Reshaping a minibinder against an archaeal Aha1-like domain

The starting design is a 78-residue minibinder with three helices and a long tail. It sits against the Activator of Hsp90 ATPase homologue 1/2-like C-terminal domain-containing protein from Candidatus Nitrosarchaeum limnium. All structures and effects on binding here are computed estimates, not measurements.

Target sequence: MKNELTVRKTVKISANASKVWDAITNPKVIKKYLFGTKVISTWKVGSEIIFEGNWEGKKFRDKGIIEKIEIQKLFQYTYWSIFSGMEDKKENYSLVTFELSGDDKTTKLTVSQKGFADKASQEHSDKGWRTVLQKIKVLLEE

Starting binder: NETEEELKERYKNRIYYLIREALKLPEGDPERLKKFDEVFELSKKLGASIMDLMAATFVEAQGGDPDDPEVYADVETN

Predicted starting complex, target first:
């Protein structure tokens, strides 16, 4: 039986879906919680999404393809990191999904990711998402 | 005879150690950059993403333990 390696993390944010959606799709906001990372995208299904920056002396340019956008509900993209040690091939991309639900005062933001090559990469991503989600919550609840 | 899982755990622990030691040095210090060079090489062996490394460094810079679940009290696993 195949064992599918995934991450699924949820945070509740005292902000409406419009504000949370802005936080995950606005490069100016993303830069604040994603450690200065510059995001470049046309925000259209089928187009690229690029994550780039310079960190501790290394330039990085991670990338993916936007698979789904449902305004204030769902945002999904494929993802490959130059730091993964894997070739830039379609089969080496993971799939990241953001889901929003809630009411006009509180948004439940869920991130999930699947397609990890092994358990170690799943565990590292799990910790990364915990940190990022907490930073988004703190930023939006200031 | 170290298992694959044990080897990857050892690489992870080495990464965290190097990050902690690098953070004791000022930005741009050649020794700091050398330590991060090793972090980058180890990350390839673990499949760690750039987000994972930056997140771990952020937690370490605040004096936290990236493996301590209390650091992430507001985030739930579903």
């Amino acid at each position: 039986m195949k064992n599918e390696l995934t991450v699924r993390k949820t945070v509740k944010i005292s902000a409406n879906a419009s504000k949370v959606w802005d936080a995950i799709t606005n490069p100016k906001v993303i830069k604040k919680y994603l450690f200065g990372t510059k995001v470049i995208s046309t925000w259209k299904v089928g187009s690229e999404i690029i994550f780039e920056g310079n960190w501790e002396g290394k330039k990085f340019r991670d990338k993916g393809i936007i698979e789904k956008i449902e305004i204030q509900k769902l945002f999904q993209y494929t993802y490959w990191s130059i730091f993964s040690g894997m070739e830039d091939k379609k089969e080496n991309y993971s799939l990241v999904t953001f889901e929003l639900s809630g009411d006009d005062k509180t948004t439940k933001l869920t991130v999930s990711q699947k397609g990890f090559a092994d358990k170690a990469s799943q565990e590292h991503s799990d910790k990364g998402w915990r940190t990022v989600l907490q930073k988004i919550k703190v930023l939006l609840e200031e | 005879n170290e298992t694959e899982e044990e080897l990857k755990e050892r690489y992870k622990n080495r990464i965290y150690y190097l990050i902690r030691e690098a953070l004791k040095l000022p930005e741009g210090d050649p020794e700091r950059l050398k330590k991060f060079d090793e972090v980058f090489e180890l990350s390839k062996k673990l499949g760690a993403s750039i987000m994972d490394l930056m997140a771990a460094t952020f937690v370490e810079a605040q004096g936290g333990d990236p493996d301590d679940p209390e650091v992430y009290a507001d985030v739930e696993t579903n």

The binder's second and third helices cover an aromatic patch formed by target F35, W55, F60 and F83. The third also meets the target helix bearing H124 and T131, while the tail pairs with the target strand at R8 and T10. Each trial makes substitutions in the binder and is compared with the reference, the best design so far.

As a result of E5K/A55L/F58V, the first trial is predicted to lose affinity. Binder E5, in the first helix, has no steady contact, but A55 and F58 in the third both rest on target F35 and T131. The variant has no reliable docked position, so the cause is hard to assign.

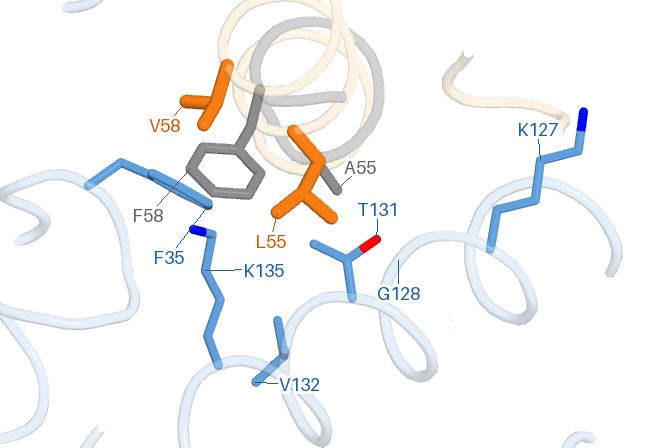
A55L and F58V near target F35, T131 and K135, with old side chains gray, new ones orange and target residues blue. Only one of the repeated predictions is pictured each time, with dashes for its possible hydrogen bonds; some don't hold up in repeat predictions, and the text doesn't count them.

With M51S, the binder is expected to bind as before. The third-helix methionine lies against target L34, G128, W129 and V132, whereas serine only grazes F35 and Y79. Methionine apparently adds little despite its greasy surroundings.

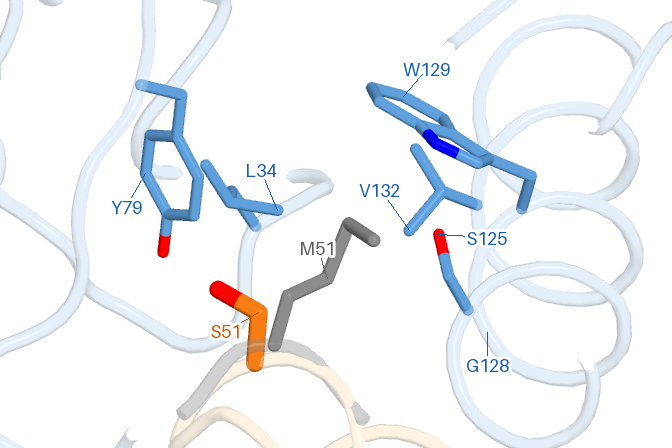
M51S beside target L34, Y79 and W129.

When T77E enters the reference, predicted binding holds steady. This tail position exchanges a hydrogen bond to target K9 for a salt bridge, but the new charge also lies near target D126, which may offset the attraction.

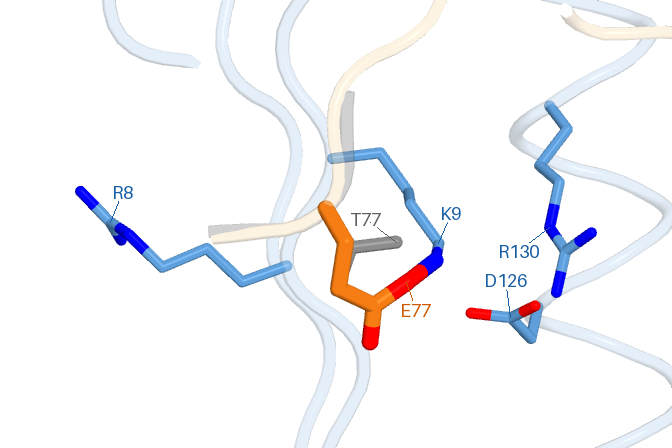
T77E with target K9 and D126.

Introducing R32F/S49Y/A55Y produces a large predicted loss. Binder R32, in the second helix, gives up the charge that pairs with target E56. Tyrosines replace small residues facing target Y79 and F35. Crowding is plausible, but no dependable pose emerges to show it.

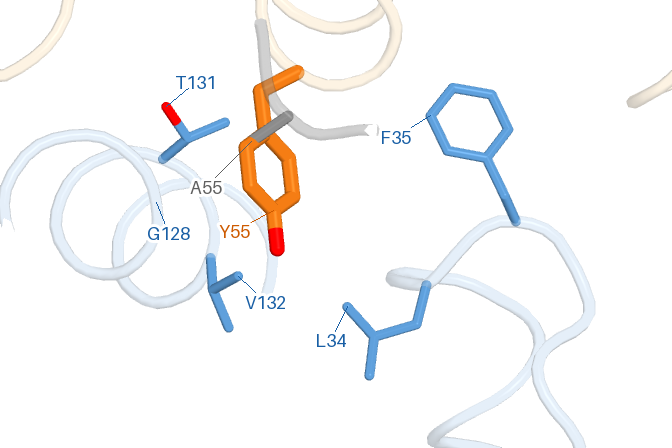
A55Y near target F35, G128 and T131.

Against the reference, R32W/L46V/T57W is predicted to be far weaker. It again removes the charge opposite target E56, shortens a second-helix leucine resting on target H124, and adds bulk where the third helix meets target W55. The placement is too uncertain to separate these effects.

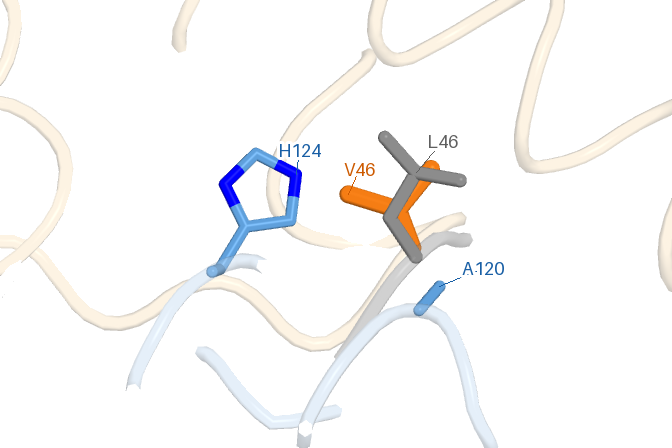
L46V with target A120 and H124.

K44R leaves predicted affinity neither higher nor lower. Lysine and arginine at this second-helix position both merely brush the target loop around F83 and S84, so there seems little to gain by exchanging them.

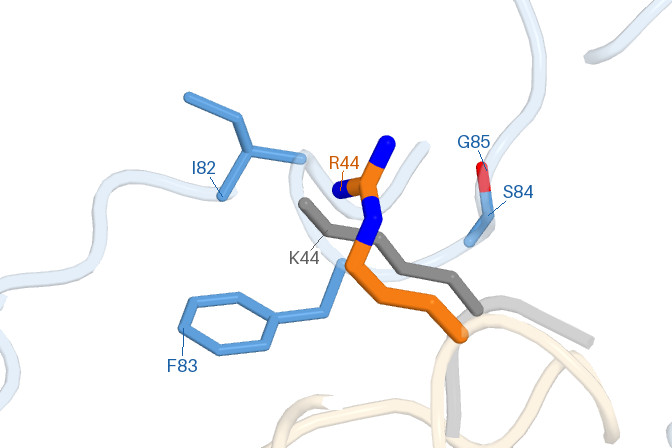
K44R beside target I82, F83, S84 and G85.

Carrying L33W/L53I/E76D, the binder is modelled to bind about as readily. In the second helix, tryptophan keeps leucine's contact with target E56 and reaches G57. Isoleucine still meets target W55, and the tail retains its backbone bond to target T10, although binder I50 loses touch with W55.

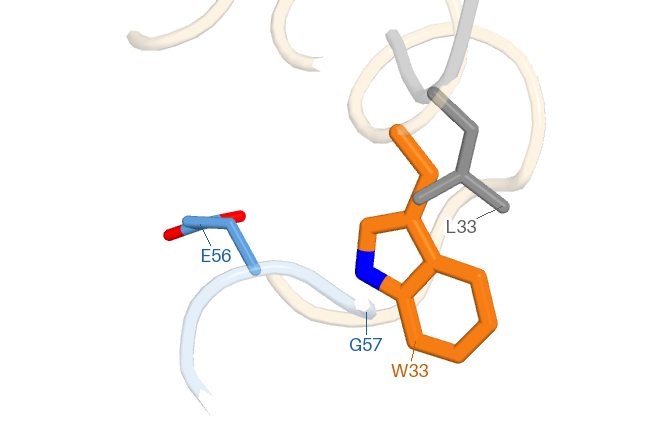
L33W next to target E56 and G57.

When R32H/F40W/M54I is introduced, predicted binding declines. Binder W40 and I54 keep their predecessors' partners on the aromatic patch, but histidine cannot sustain the salt bridge to target E56. Binder A55 and T57 also lose contacts, even as the first helix gains a salt bridge to target E123. The missing arginine is one suspect among several.

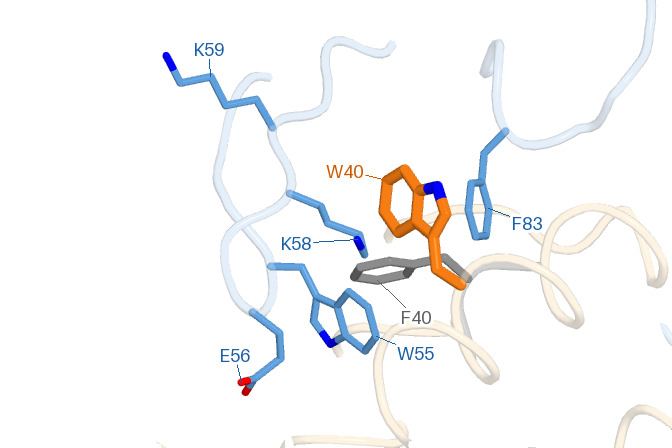
F40W among target W55, K58 and F83.

D52N/A55L/D74Y produces a computed loss in binding. Binder N52 stays on target H124 and Y74 on target K137, though both positions lose their negative charge. Leucine reaches further than alanine, to target G128 and V132, while binder F58 loses target K135. The extra bulk may prop the third helix away.

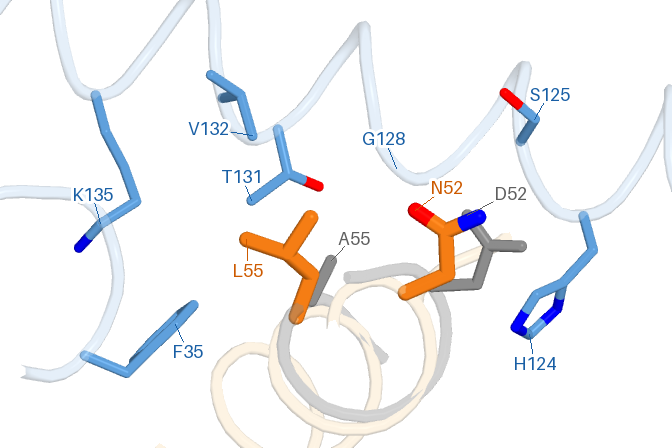
A55L and D52N near target F35, H124, G128 and V132.

Compared with the reference, F36T/I50Y/T57Y comes out weaker in the prediction. Binder T36 adds a hydrogen bond to target K58, and Y57 stays on target W55. However, Y50 gives up isoleucine's contact with target F83, and binder F40 leaves W55. Two new rings may fit this aromatic patch poorly.

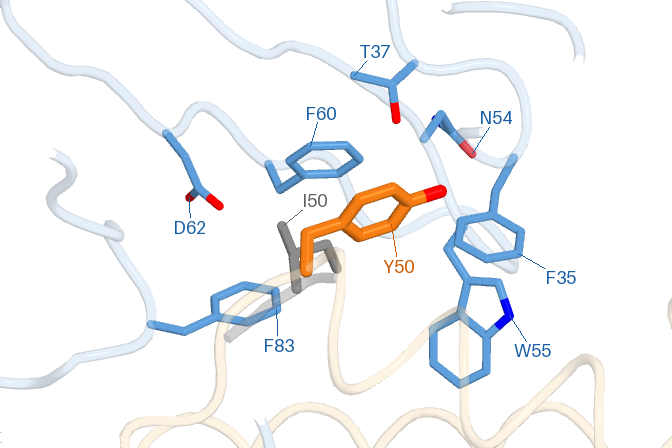
I50Y with target W55, F60 and F83.

As a result of I50A, predicted affinity rises greatly, and this design becomes the reference. At the start of the third helix, alanine still touches target F60 and F83, and its backbone now hydrogen bonds to target S81. The smaller side chain probably lets the helix settle closer. Binder positions 40, 50 and 57 all stop packing against target W55, while the first helix gains contacts at target D118 and E123.

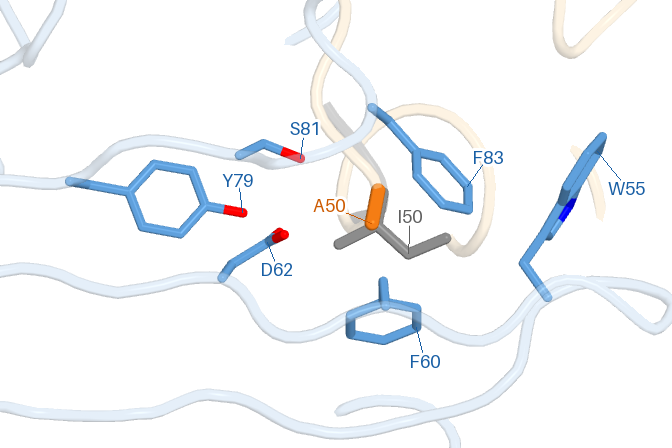
I50A among target W55, F60, S81 and F83.

With T77S, the alanine-bearing binder is expected to bind as before. Serine keeps the hydroxyl group and the hydrogen bond to target K9, suggesting that threonine's methyl is dispensable.

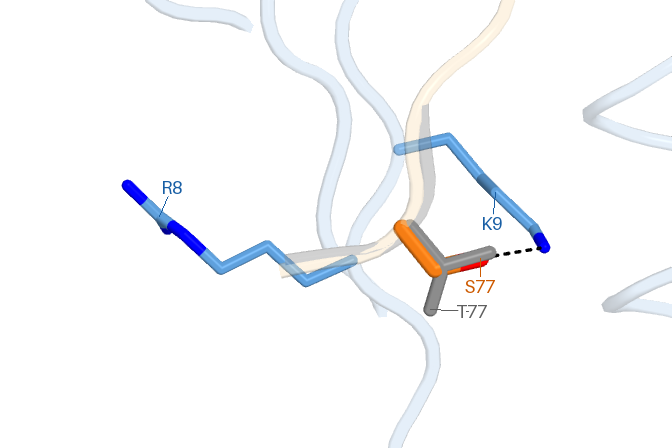
T77S beside target R8 and K9.

When K8M/T57E/V75T goes in, modelled binding declines. The first helix loses its salt bridge to target D118. Binder E57 keeps a hydrogen bond to target W55 but brings negative charge near target E56. In the tail, valine nestles among target K9, V11, R130, L133 and Q134, whereas the more polar threonine retains only R130. Any of these could hurt.

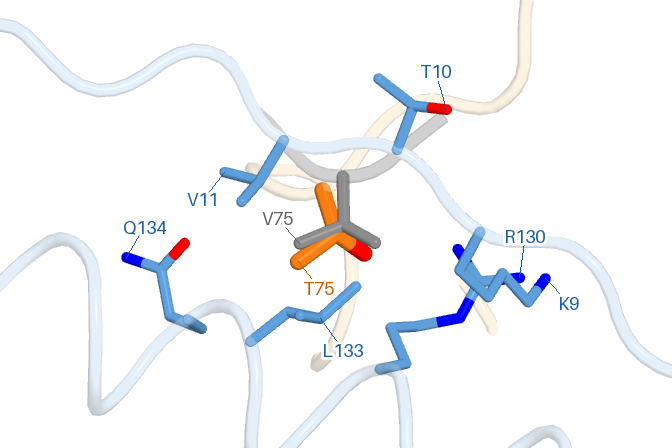
V75T near target K9, V11, R130 and L133.

Introduced together, I15S/F36R/M51S produce a large predicted loss. Binder I15, in the first helix, loses its contact with target H124. Arginine replaces a ring lying on target W55 and, despite a hydrogen bond to the E56 backbone, puts positive charge beside target K58. Binder S51 makes only glancing contact. M51S alone was neutral earlier, which casts suspicion on the other two, though the reference has since changed.

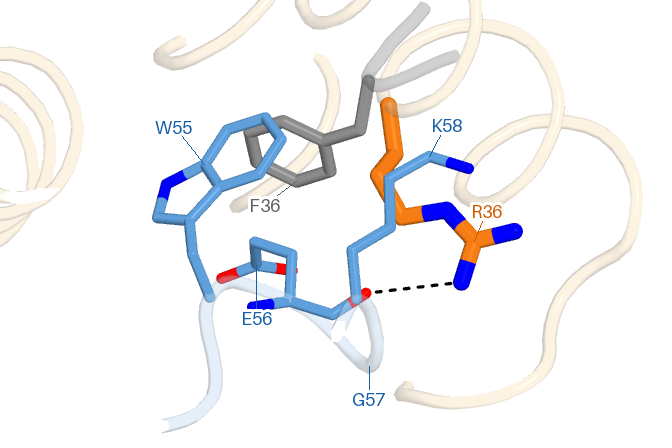
F36R with target W55, E56 and K58.

Set against the reference, A48M/M51R/P69D is predicted to be stronger, and all three substitutions carry forward. In the loop before the third helix, binder M48 rests on target H124, while alanine's backbone bond to target S84 is lost. Binder R51 lies along target L34, Y79 and W129 and hydrogen bonds to target Y77, a setting that plausibly suits a long chain with a polar tip. In the tail, D69 forms a salt bridge with target R130 where proline had no lasting contact. The credit cannot be divided. The first helix's bridge to target E123 disappears, so it seems inessential.

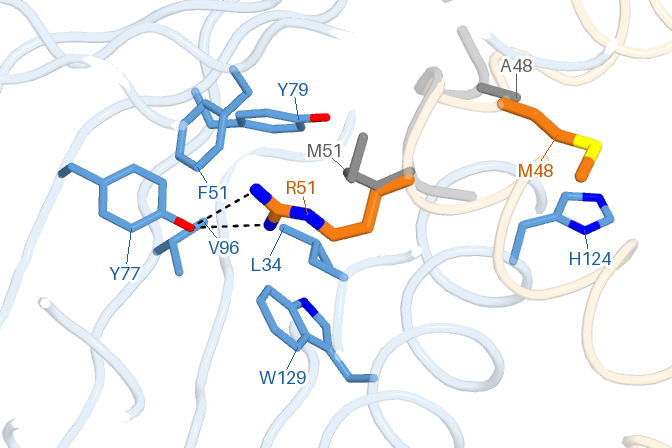
M51R and A48M near target L34, Y77, Y79, H124 and W129.

With E76D, affinity is predicted to be neither gained nor lost. This tail residue holds target T10 through its backbone, which a shorter side chain leaves intact.

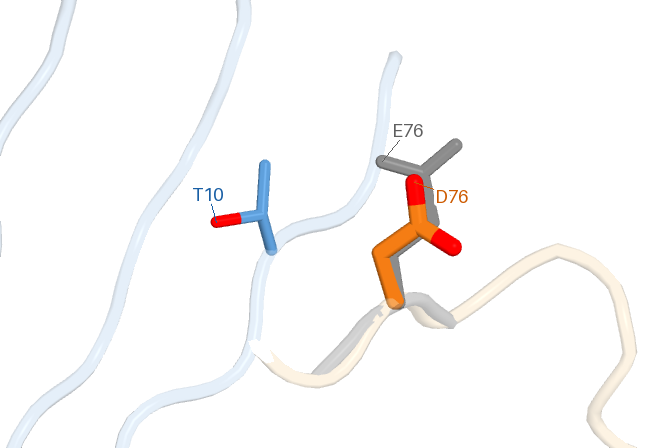
E76D beside target T10.

Given T77S, the updated reference is again expected to bind as before. Either hydroxyl side chain hydrogen bonds to target K9.

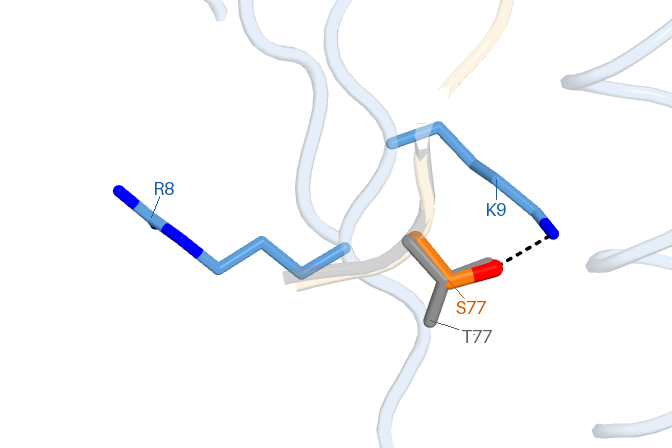
T77S with target R8 and K9.

When D37E/D74Y/E76D is introduced, computed binding holds steady. Binder E37 preserves the second helix's salt bridge to target K58, Y74 adds target Q134 to its contact with K137, and D76 keeps the backbone pairing. Elsewhere, gains at target A120 and S125 may balance losses that include the hydrogen bond to target K9.

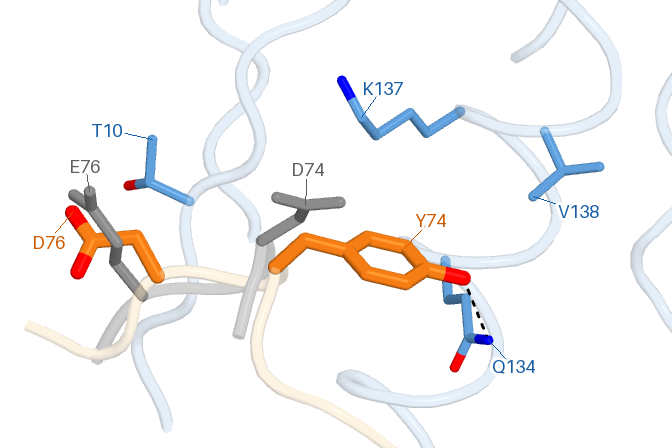
D74Y and E76D near target T10, Q134 and K137.

The best design overall carries A48M/I50A/M51R/P69D. It is predicted to bind far better than the start, with a confidently modelled interface.

Final binder: NETEEELKERYKNRIYYLIREALKLPEGDPERLKKFDEVFELSKKLGMSARDLMAATFVEAQGGDPDDDEVYADVETN

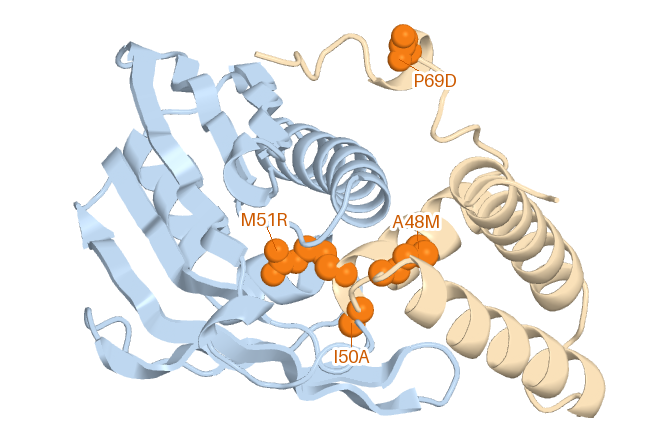
The final complex, with the target pale blue, the binder pale orange and side chains that differ from the start as orange spheres.

The predictions favor a binder that covers the target's aromatic patch with hydrophobic side chains at binder positions 36, 40, 53, 54 and 58, but stays small at 50, where alanine accompanies a backbone bond to target S81. That is the clearest single lesson. Alanine also looks preferable at binder position 55, although larger residues were tried only alongside other substitutions. As a group, the predictions favor binder M48 against target H124, R51 reaching target Y77 and D69 opposite target R130.

Around the edge, they support keeping binder K8, R32 and an acid at 37 opposite target D118, E56 and K58. The tail appears to need backbone pairing with the target strand and a hydrophobic residue at 75, while tolerating the side chains tried at 76 and 77. The changes to avoid, judging from combined substitutions, are large rings at binder positions 50, 55 and 57, and like charges beside target E56 or K58.